# Fitting an antibody Fv to a halobacterial HTH domain

An acidic protein surface with exposed hydrophobic side chains poses a double problem: an antibody must cover the nonpolar groups without stranding the charges beside them. The target here, an HTH domain-containing protein from Halobacteria, presented such a surface, with carboxylates lying close to tryptophans and a hydrophobic C-terminal tail.

Target sequence: MDRKQRILQALEDADQPLSTNQVADTVDEHWKSVNDDLHEMLAEGEVAKKELSNRLTWWWDREIPL

Starting Fv: VH: QVQLQESGPGLVKPSETLSLTCTVSGGSGSSIIKIYGWIRQPPGKGLEWIGSIFNSGFTDYNPSLKSRVTISVDTSKNQFSLKMNSMTAADTAVYYCARADIVKKKIGGKKTVTRKFYWGQGTLVTVSS VL: QSALTQPPSVSGAPGQRVAISCTGSSAFIGPGTYVHWYQQLPRTAPKLLIYGNKKRPSGVPDRFSGSQSGTSASLVITGLQPEDEADYFCQSWDASDLYGVFGTGTKVTVL

In silico complex, binder last:
Amino acid sequence: MDRKQRILQALEDADQPLSTNQVADTVDEHWKSVNDDLHEMLAEGEVAKKELSNRLTWWWDREIPL
Amino acid sequence: QVQLQESGPGLVKPSETLSLTCTVSGGSGSSIIKIYGWIRQPPGKGLEWIGSIFNSGFTDYNPSLKSRVTISVDTSKNQFSLKMNSMTAADTAVYYCARADIVKKKIGGKKTVTRKFYWGQGTLVTVSS
Amino acid sequence: QSALTQPPSVSGAPGQRVAISCTGSSAFIGPGTYVHWYQQLPRTAPKLLIYGNKKRPSGVPDRFSGSQSGTSASLVITGLQPEDEADYFCQSWDASDLYGVFGTGTKVTVL
């Protein structure tokens, strides 16, 4: 799987939103590469950006109306 | 069979803090991911999302309300709450609690996501002297 | 100044088809966005009818359907019944998915 596919899988497998650091650790990639990918995926509508408790986190399920 | 019930005062004075609790009853927790939300509706008007909280404790708030809203969850009591500071007449509304359950299962090696949604019946909160 | 605009009202006779539009900027309705629909019967709580553009929760009849194209979404009711007389709201989240907004609402009248 390419890096973006691994990122999406990591988010889908988590039980909660993940920070960029948590995603990078899970997929074993550099923080900057993961952050760049996440912002590209956000622009393409593949992930949601959540600002939870003053931290930037990422979430995969965009079909929840809450 | 999952049921949500809002509780709290029906009358709040201007500048005071609203405190509402939503009690969840029925059902069993096969879902690992639960998202709890608060929505309001001024009388005769449309709906407004206030905020949400994950069962893990992460919160997400409507930016127009964020500075005065706190949502929390107590999973041991099957409750979640809304606090809203500095209430004004514009905050008079019916307040609804809601929950979304996300269930992930593997069936025959395929991942399946099932979503269930629950809403309370609402409670009117009037802000008046 | 709602970000999602709906017609104030639509009407139809029993058995007919009605459609409710929900339009917004590409920040709220466009590629990679998800629109949800709610029915609110008089003096009751809203009920989720459609989520994720077109998915129906358990217990929602298949005469309710949703779709999204361009900067517009649509809820269609076929086989209109008297109990469908209600207010209907669309909902979407901004492009960054930071907050959700509801449409202006549409009253459906059954003639």
């Amino acid at each position: 799987m390419d890096r973006k596919q691994r990122i999406l899988q990591a988010l889908e497998d988590a039980d909660q939103p993940l920070s960029t650091n948590q995603v990078a650790d899970t997929v074993d990639e550099h923080w900057k590469s993961v952050n760049d990918d996440l912002h590209e995926m956000l622009a393409e509508g593949e992930v949601a950006k959540k600002e939870l408790s003053n931290r930037l986190t990422w979430w995969w399920d965009r079909e929840i109306p809450l | 069979q999952v049921q949500l019930q809002e509780s709290g005062p029906g009358l709040v004075k201007p500048s005071e803090t609203l405190s509402l609790t939503c009690t969840v009853s029925g059902g069993s927790g096969s879902s690992i991911i639960k998202i709890y939300g608060w929505i309001r509706q001024p009388p005769g008007k449309g709906l407004e999302w206030i905020g949400s909280i994950f069962n893990s404790g992460f919160t997400d708030y409507n930016p127009s309300l964020k500075s005065r809203v706190t949502i929390s969850v107590d999973t041991s009591k099957n409750q979640f709450s809304l606090k809203m500071n500095s209430m004004t007449a514009a905050d008079t509304a019916v307040y609804y609690c809601a929950r979304a359950d996300i269930v992930k299962k593997k069936i025959g090696g395929k991942k399946t996501v099932t979503r269930k949604f629950y809403w309370g019946q609402g409670t009117l909160v009037t802000v008046s002297s | 100044q709602s970000a999602l605009t709906q017609p104030p009202s639509v009407s139809g006779a029993p058995g007919q088809r009605v459609a409710i539009s929900c339009t917004g900027s590409s920040a709220f309705i466009g590629p990679g966005t998800y629109v949800h629909w709610y029915q609110q019967l008089p003096r009751t709580a809203p009920k989720l009818l459609i989520y994720g553009n077109k998915k129906r929760p358990s217990g929602v009849p298949d005469r309710f359907s949703g779709s999204q194209s361009g900067t517009s979404a649509s809820l269609v009711i076929t086989g209109l019944q008297p109990e469908d007389e209600a207010d209907y709201f669309c909902q979407s989240w901004d492009a960054s998915d930071l907050y959700g907004v509801f449409g202006t609402g549409t009253k459906v009248t059954v003639l």

All structures were computed, and every effect described reflects a model's rating of the interface rather than a measurement. Residues are numbered sequentially along each chain, not by an antibody scheme. Each candidate was built on and compared with the template, meaning the best design up to that point.

## Heavy-chain R115S

With R115S in heavy-chain CDR-H3, predicted binding was weaker. The arginine had formed salt bridges with target Asp61 and Glu63 and rested against target Ile64. Serine, short and neutral, only grazed Asp61 and Ile64, and the contact between heavy-chain Ile35 and target Ile64 also disappeared. Losing a long, positive side chain beside these carboxylates probably explains the decline. The starting design remained the template.

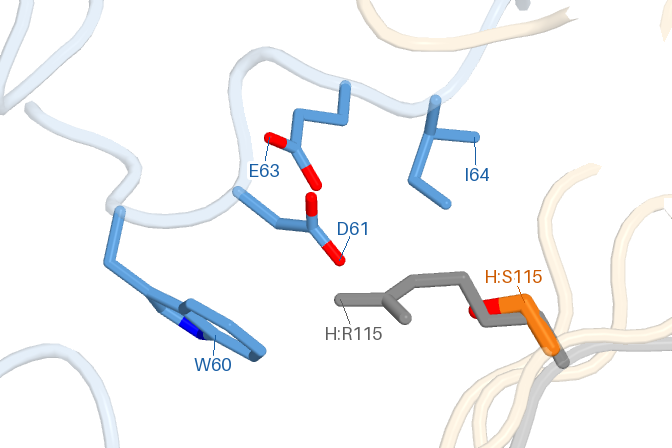
Heavy-chain R115S, with the old side chain in gray, the new one in orange, and target Trp60, Asp61, Glu63 and Ile64 in blue. Dashes in these pictures mark polar contacts in a single prediction; only those that persist from model to model count as bonds in the text.

## Light-chain G32P/Q91R

The light-chain pair G32P/Q91R was predicted to impair binding. In CDR-L1, proline kept glycine's backbone hydrogen bond to target Arg62 and added contact with that residue and target Leu42. In CDR-L3, arginine preserved glutamine's hydrogen bond to the backbone of target Pro65. Elsewhere, heavy-chain Lys111 switched its salt bridge from target Asp13 to Glu12, and heavy-chain Ile102 left target Trp59. These mixed changes offered no clear explanation, and neither substitution was kept.

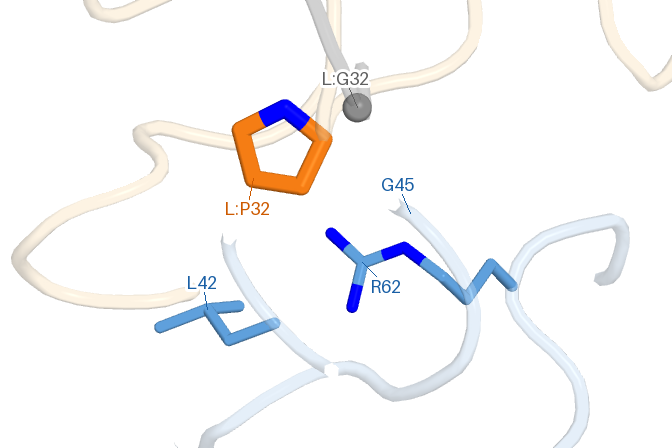
Light-chain G32P near target Leu42, Gly45 and Arg62, with the old binder laid onto the new pose.

## Heavy-chain I102N

Heavy-chain I102N left predicted binding about the same. In CDR-H3, isoleucine had lain against target Trp59, Trp60, Asp61 and Ile64. Asparagine retained the Trp60 contact and formed a hydrogen bond with Asp61, while heavy-chain Ile32 and Ile33 lost touch with target Asp15. New polar bonding may have offset the reduced nonpolar coverage. The template was unchanged.

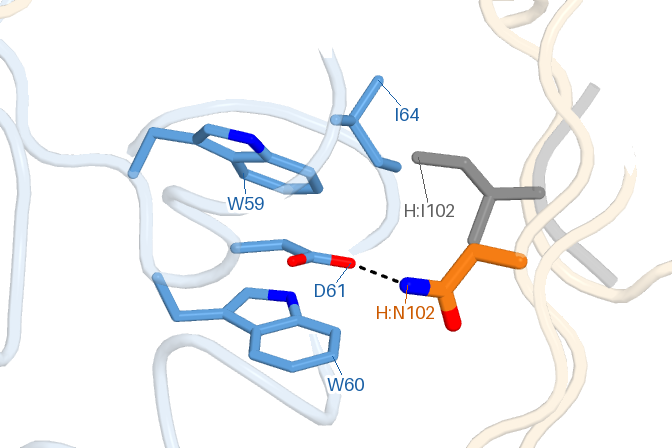
Heavy-chain I102N beside target Trp59, Trp60, Asp61 and Ile64.

## Heavy-chain R99G with light-chain G32D

Combining heavy-chain R99G with light-chain G32D made the Fv less likely to bind, by the model. Heavy-chain position 99, in CDR-H3, only skimmed target Leu66 with either residue. The new aspartate kept the backbone hydrogen bond to target Arg62 and touched target Gly45, but heavy-chain Ile33 lost target Asp15 and Trp59. Both substitutions made the Fv more negative, a plausible disadvantage against an acidic partner, although their effects could not be separated. The pair was dropped.

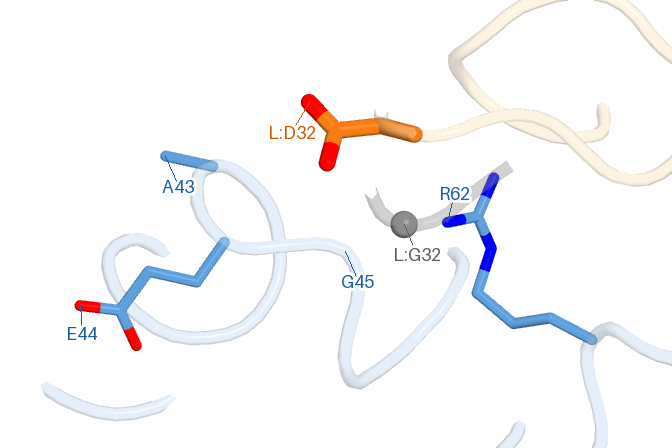
Light-chain G32D near target Ala43, Glu44, Gly45 and Arg62.

## Heavy-chain F58L with light-chain G100P

Heavy-chain F58L together with light-chain G100P was predicted to improve binding. In CDR-H2, phenylalanine had touched target Gln16, Pro17, Leu52 and Thr57, of which the smaller leucine kept Gln16 and Leu52. Next door, heavy-chain Thr59 gained backbone hydrogen bonds with target Ser53, and heavy-chain Phe54 reached target Leu52. In CDR-L3, proline brushed target Pro65 and Leu66 where glycine had made no stable contact, while light-chain Ser96 lost its backbone bond to target Lys49.

Reduced bulk may have let CDR-H2 settle against the target's backbone, and proline may have stiffened CDR-L3. The gain belonged to the pair, and this candidate became the template.

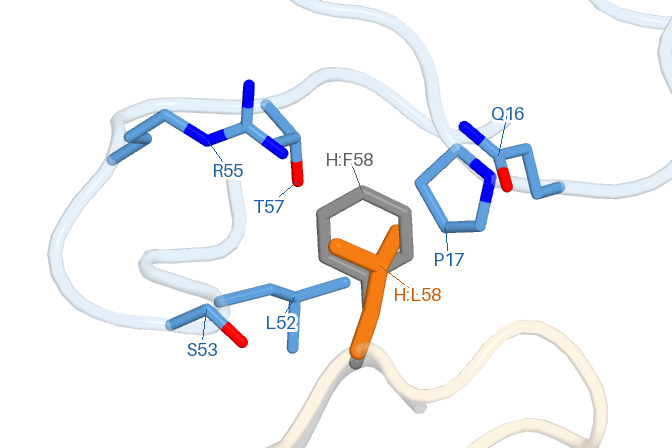
Heavy-chain F58L among target Gln16, Pro17, Leu52, Ser53, Arg55 and Thr57.

## Light-chain W93S

The modelled interface improved with light-chain W93S. In the template, this CDR-L3 tryptophan had leaned on target Lys50. Serine gave up that contact and instead formed a hydrogen bond to the backbone of target Ile64. A small hydroxyl able to bond with the tail apparently suited this spot better than a bulky ring. The substitution was carried forward.

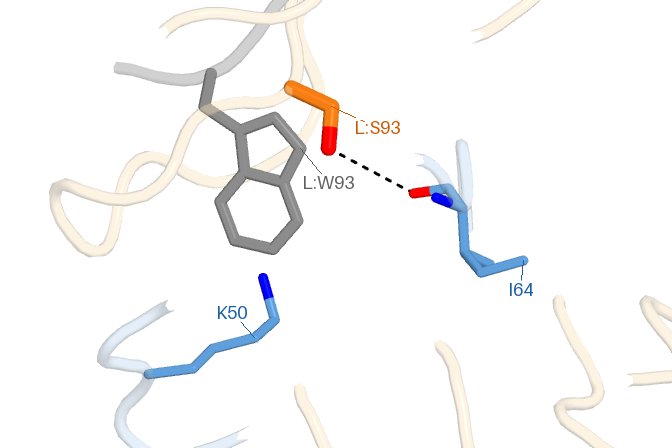
Light-chain W93S with target Lys50 and Ile64.

## Light-chain S96A

Light-chain S96A made no appreciable difference to predicted binding. The CDR-L3 serine had by then only a glancing contact with target Lys49, and alanine was similarly peripheral to Lys49 and Leu42. The hydroxyl seemed to contribute little, and the template kept its serine.

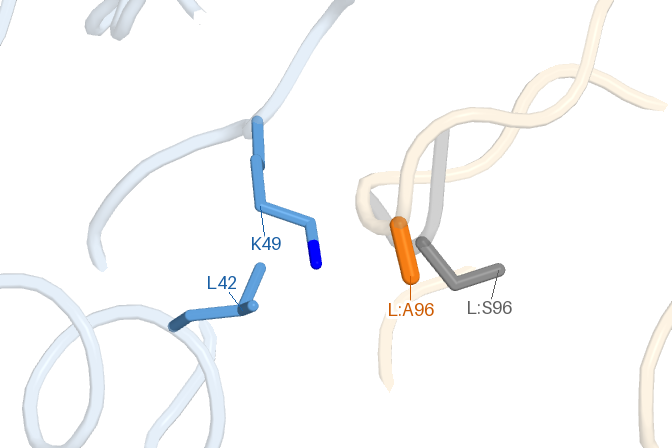
Light-chain S96A near target Leu42 and Lys49.

## Heavy-chain I102P with light-chain G32L

Predicted binding was stronger with heavy-chain I102P and light-chain G32L. In this template, the isoleucine had touched target Trp60, Asp61 and Ile64. Proline exchanged Asp61 for Trp59, giving it a wholly hydrophobic set of partners. The leucine added contact with target Ala43 while preserving the backbone bond to target Arg62. Heavy-chain Lys104 also traded a hydrogen bond to the backbone of target Glu12 for a salt bridge with its side chain.

Proline rings often sit well against aromatics, and leucine could cover alanine's methyl group, so either might have helped. Both entered the template.

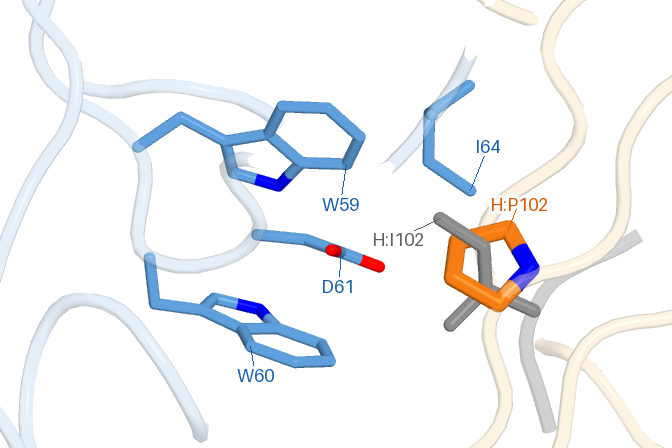
Heavy-chain I102P against target Trp59, Trp60, Asp61 and Ile64.

## Heavy-chain I35F/R115N

Heavy-chain I35F/R115N was predicted to impair binding severely. The model could not place this Fv reliably, so its contacts could not be read. In the template, Ile35 of CDR-H1 had touched target Trp59 and Leu66, and Arg115 had paired with target Asp61 and Glu63. Asparagine removed the positive charge, as serine had earlier, and phenylalanine may also have crowded the hydrophobic patch. The template stood.

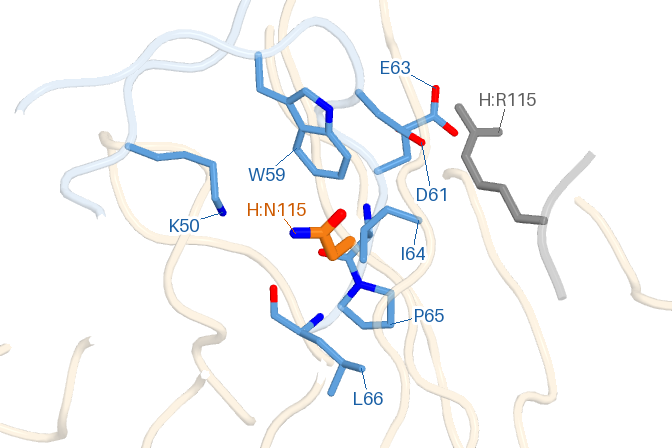
Heavy-chain R115N laid onto the earlier design's pose, near target Asp61, Glu63, Ile64 and surrounding residues.

## Heavy-chain S52L with light-chain Y34K

The modelled interface rated about the same with heavy-chain S52L and light-chain Y34K. Serine in CDR-H2 had grazed target Leu66, and leucine merely added a faint contact with target Leu52. In CDR-L1, lysine lay along target Arg62 and Glu63 as tyrosine had. It gained a salt bridge with Glu63 but brought its charge close to Arg62, so attraction and repulsion may have cancelled. Neither substitution was adopted.

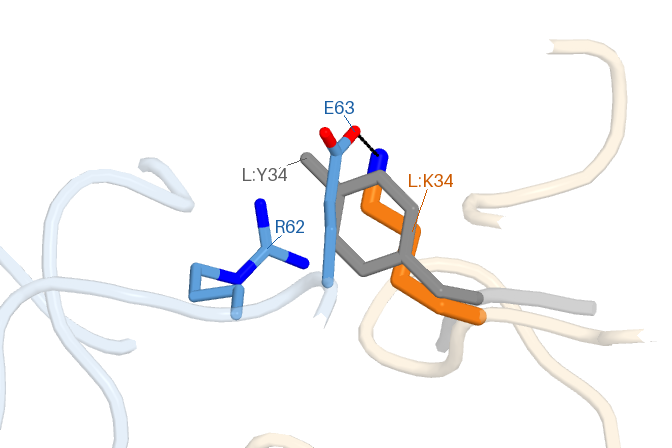
Light-chain Y34K beside target Arg62 and Glu63.

## Light-chain L98F

Predicted binding held steady with light-chain L98F. The CDR-L3 leucine had scarcely reached target Lys50, and phenylalanine found no consistent partner, while light-chain Pro100 lost contact with target Leu66. The larger ring apparently had nothing to cover, and leucine stayed.

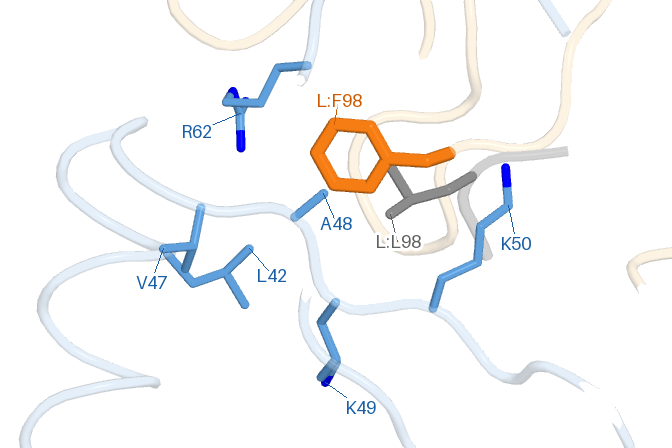
Light-chain L98F near target Leu42, Val47, Ala48, Lys49, Lys50 and Arg62.

## Heavy-chain T59I

By the model, heavy-chain T59I was about as likely to bind as the template. Threonine in CDR-H2 had bonded to target Ser53 through both backbone and side chain. Isoleucine kept the backbone bonds and replaced the hydroxyl's bond with simple contact. This suggested that the main chain mattered more here than the hydroxyl. Threonine was retained.

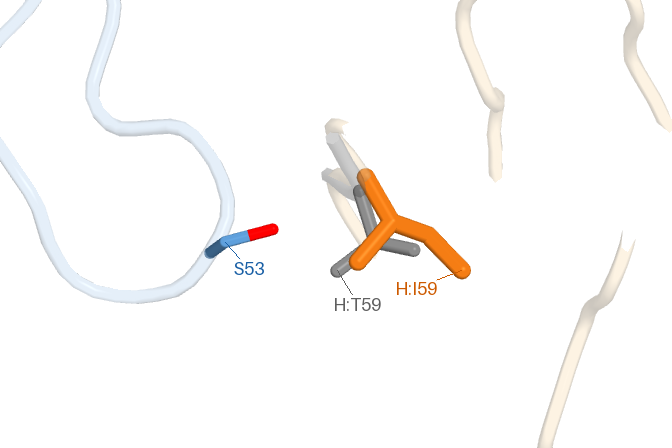
Heavy-chain T59I with target Ser53.

## Heavy-chain L58F with light-chain S96R

The modelled interface deteriorated with heavy-chain L58F and light-chain S96R. The restored phenylalanine regained target Pro17 and Thr57, so broader contact did not ensure a better prediction. The arginine only brushed target Leu42 and Lys49, though its positive charge may have been unwelcome near that lysine. The result fitted a preference for leucine at heavy-chain position 58 without isolating it, and both substitutions were discarded.

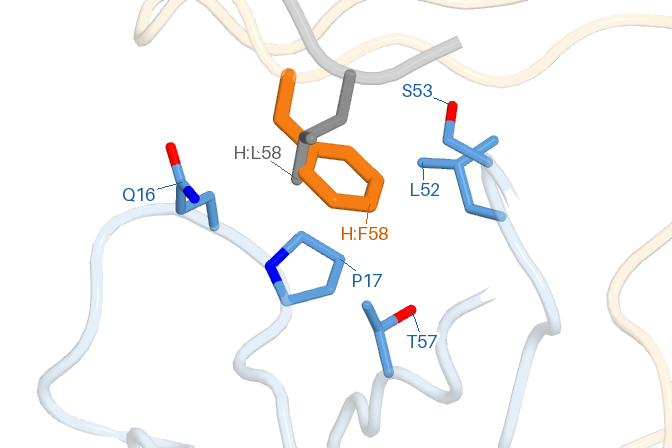
Heavy-chain L58F among target Gln16, Pro17, Leu52, Ser53 and Thr57.

## Light-chain Y34W

Light-chain Y34W had little effect on predicted binding. Tryptophan lay against target Arg62 and Glu63, just as tyrosine had. In CDR-H3, heavy-chain Val103 gained a backbone hydrogen bond to target Asp61, while heavy-chain Lys104 lost its salt bridge with target Glu12. Either ring seemed adequate in this CDR-L1 position, and tyrosine remained.

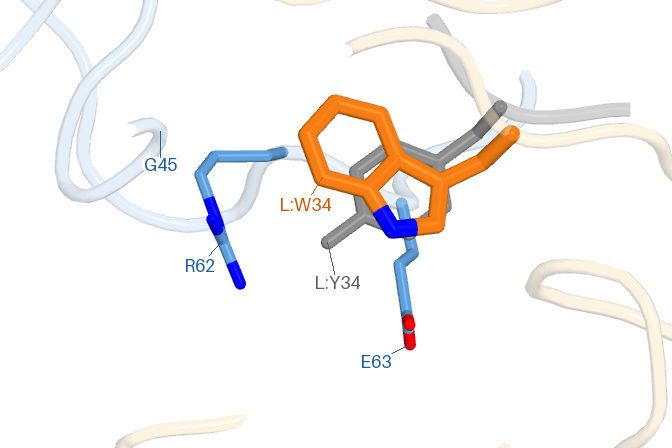
Light-chain Y34W near target Gly45, Arg62 and Glu63.

## Heavy-chain A100K/F117L

The CDR-H3 pair A100K/F117L weakened predicted binding. Alanine had touched target Ile64, whereas lysine also reached Leu66 and formed hydrogen bonds to the backbone of target Pro65 and Leu66. Replacing phenylalanine with leucine shifted that position's contact from Pro65 to Leu66. Meanwhile, heavy-chain Ile35 and Ala98 lost Leu66, and light-chain Gln91 lost its bond to Pro65. The long lysine may have displaced the tail from its existing partners. The template did not change.

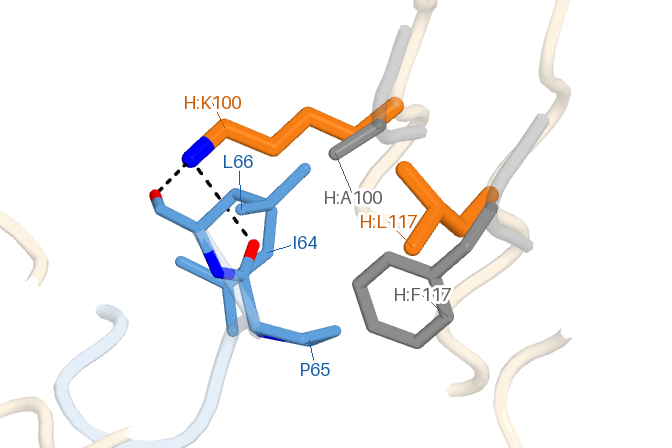
Heavy-chain A100K/F117L around target Ile64, Pro65 and Leu66.

## Heavy-chain S56D with light-chain L32E

Heavy-chain S56D with light-chain L32E made the Fv far less likely to bind, by the model, and no dependable arrangement of the complex emerged. In the template, the CDR-H2 serine had formed a hydrogen bond with target Gln16, and the leucine had covered target Ala43. The new carboxylates would lie near target Asp15 and Glu44, respectively, making repulsion a reasonable but unconfirmed explanation. Neither was kept.

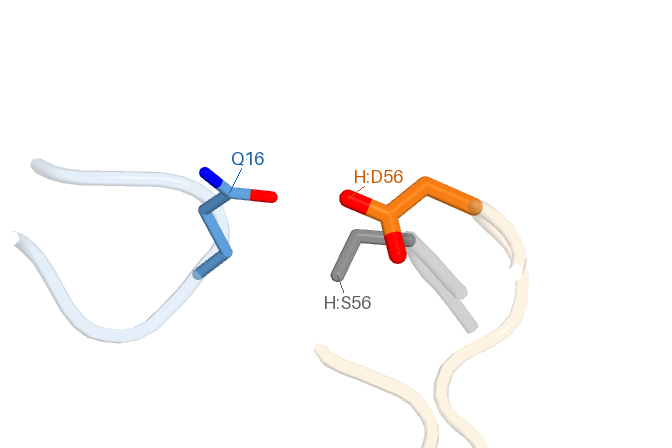
Heavy-chain S56D laid onto the earlier design's pose, beside target Gln16.

## Heavy-chain Y36F/F117L

With heavy-chain Y36F/F117L, predicted binding was essentially unchanged. The CDR-H1 ring only skimmed target Leu66, with or without its hydroxyl. Leucine at heavy-chain position 117 kept phenylalanine's contact with target Pro65 and added Leu66, although heavy-chain Lys104 lost its salt bridge with target Glu12. Tolerance of F117L here pointed toward A100K as the likelier cause of the earlier decline. The template stayed as it was.

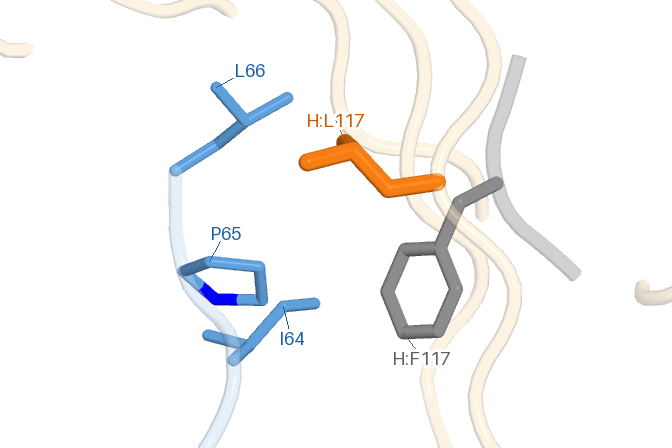
Heavy-chain F117L beside target Ile64, Pro65 and Leu66.

## Heavy-chain I33F/F54Y

Heavy-chain I33F/F54Y was predicted to impair binding. In CDR-H1, phenylalanine extended isoleucine's contacts with target Asp15 and Trp59 to Gln16 and Pro17. In CDR-H2, tyrosine kept target Pro17 and Leu52 but lost Trp59. Heavy-chain Lys66 also lost its hydrogen bond to target Asn54, and heavy-chain Lys104 its salt bridge with target Glu12. The enlarged side chains may have competed for the same surface, and the pair was not adopted.

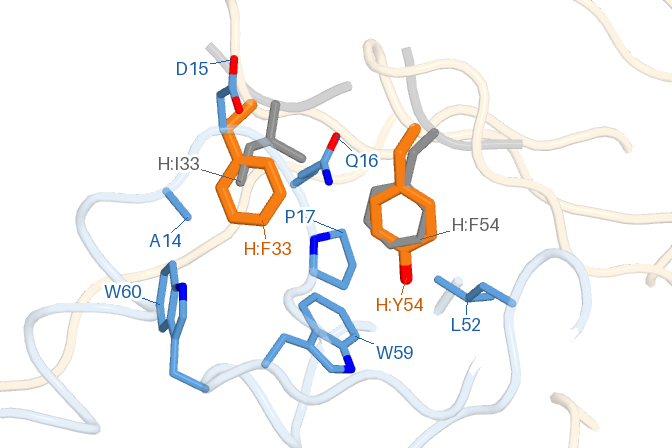
Heavy-chain I33F/F54Y near target Asp15, Gln16, Pro17, Leu52 and Trp59.

## What this target wants from a binder

The best design carried heavy-chain F58L/I102P and light-chain G32L/W93S/G100P. Its predicted binding was far stronger than that of the starting Fv, and its interface was modelled with confidence.

Final Fv: VH: QVQLQESGPGLVKPSETLSLTCTVSGGSGSSIIKIYGWIRQPPGKGLEWIGSIFNSGLTDYNPSLKSRVTISVDTSKNQFSLKMNSMTAADTAVYYCARADPVKKKIGGKKTVTRKFYWGQGTLVTVSS VL: QSALTQPPSVSGAPGQRVAISCTGSSAFIGPLTYVHWYQQLPRTAPKLLIYGNKKRPSGVPDRFSGSQSGTSASLVITGLQPEDEADYFCQSSDASDLYPVFGTGTKVTVL

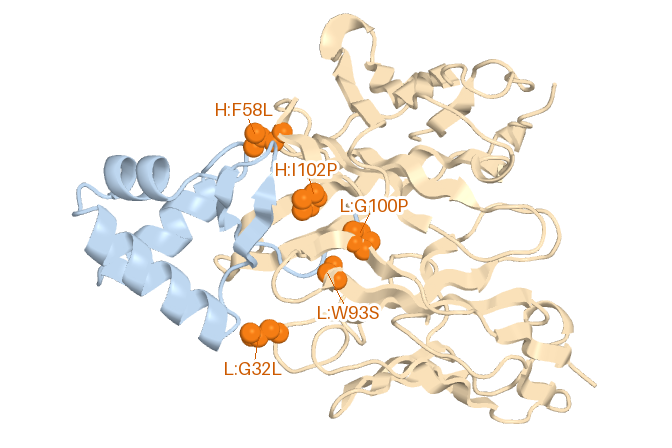
The whole final complex, with the target in pale blue, the binder in pale orange, and side chains that differ from the start as orange spheres.

The predictions favored closely fitted nonpolar side chains over the target's hydrophobic surface. Heavy-chain Ile33, Ile35, Phe54 and Pro102 shared target Trp59, heavy-chain Leu58 met target Leu52, and light-chain Leu32 covered target Ala43. The target's tail, Ile64 to Leu66, lay against heavy-chain Ala98, Ala100 and Phe117 and light-chain Gln91 and Pro100. Beside it, the model preferred serine to tryptophan at light-chain position 93.

Positive charge appeared most useful where it faced carboxylates, with the clearest evidence for heavy-chain Arg115 at target Asp61 and Glu63. Heavy-chain Lys104 and Lys111 also paired with target Glu12, and light-chain Lys55 with target Glu63. Backbone hydrogen bonds from heavy-chain position 59 to target Ser53, and from light-chain position 32 to target Arg62, survived changes of side chain.

The predictions argued against replacing heavy-chain Arg115 with a small neutral residue. Less certainly, because the substitutions came in pairs, they disfavored acids at light-chain position 32 or heavy-chain position 56, and extra bulk around target Trp59 or the tail. Overall, they favored compact hydrophobic contacts, bordered by well-placed positive charges, with room for backbone hydrogen bonds to form.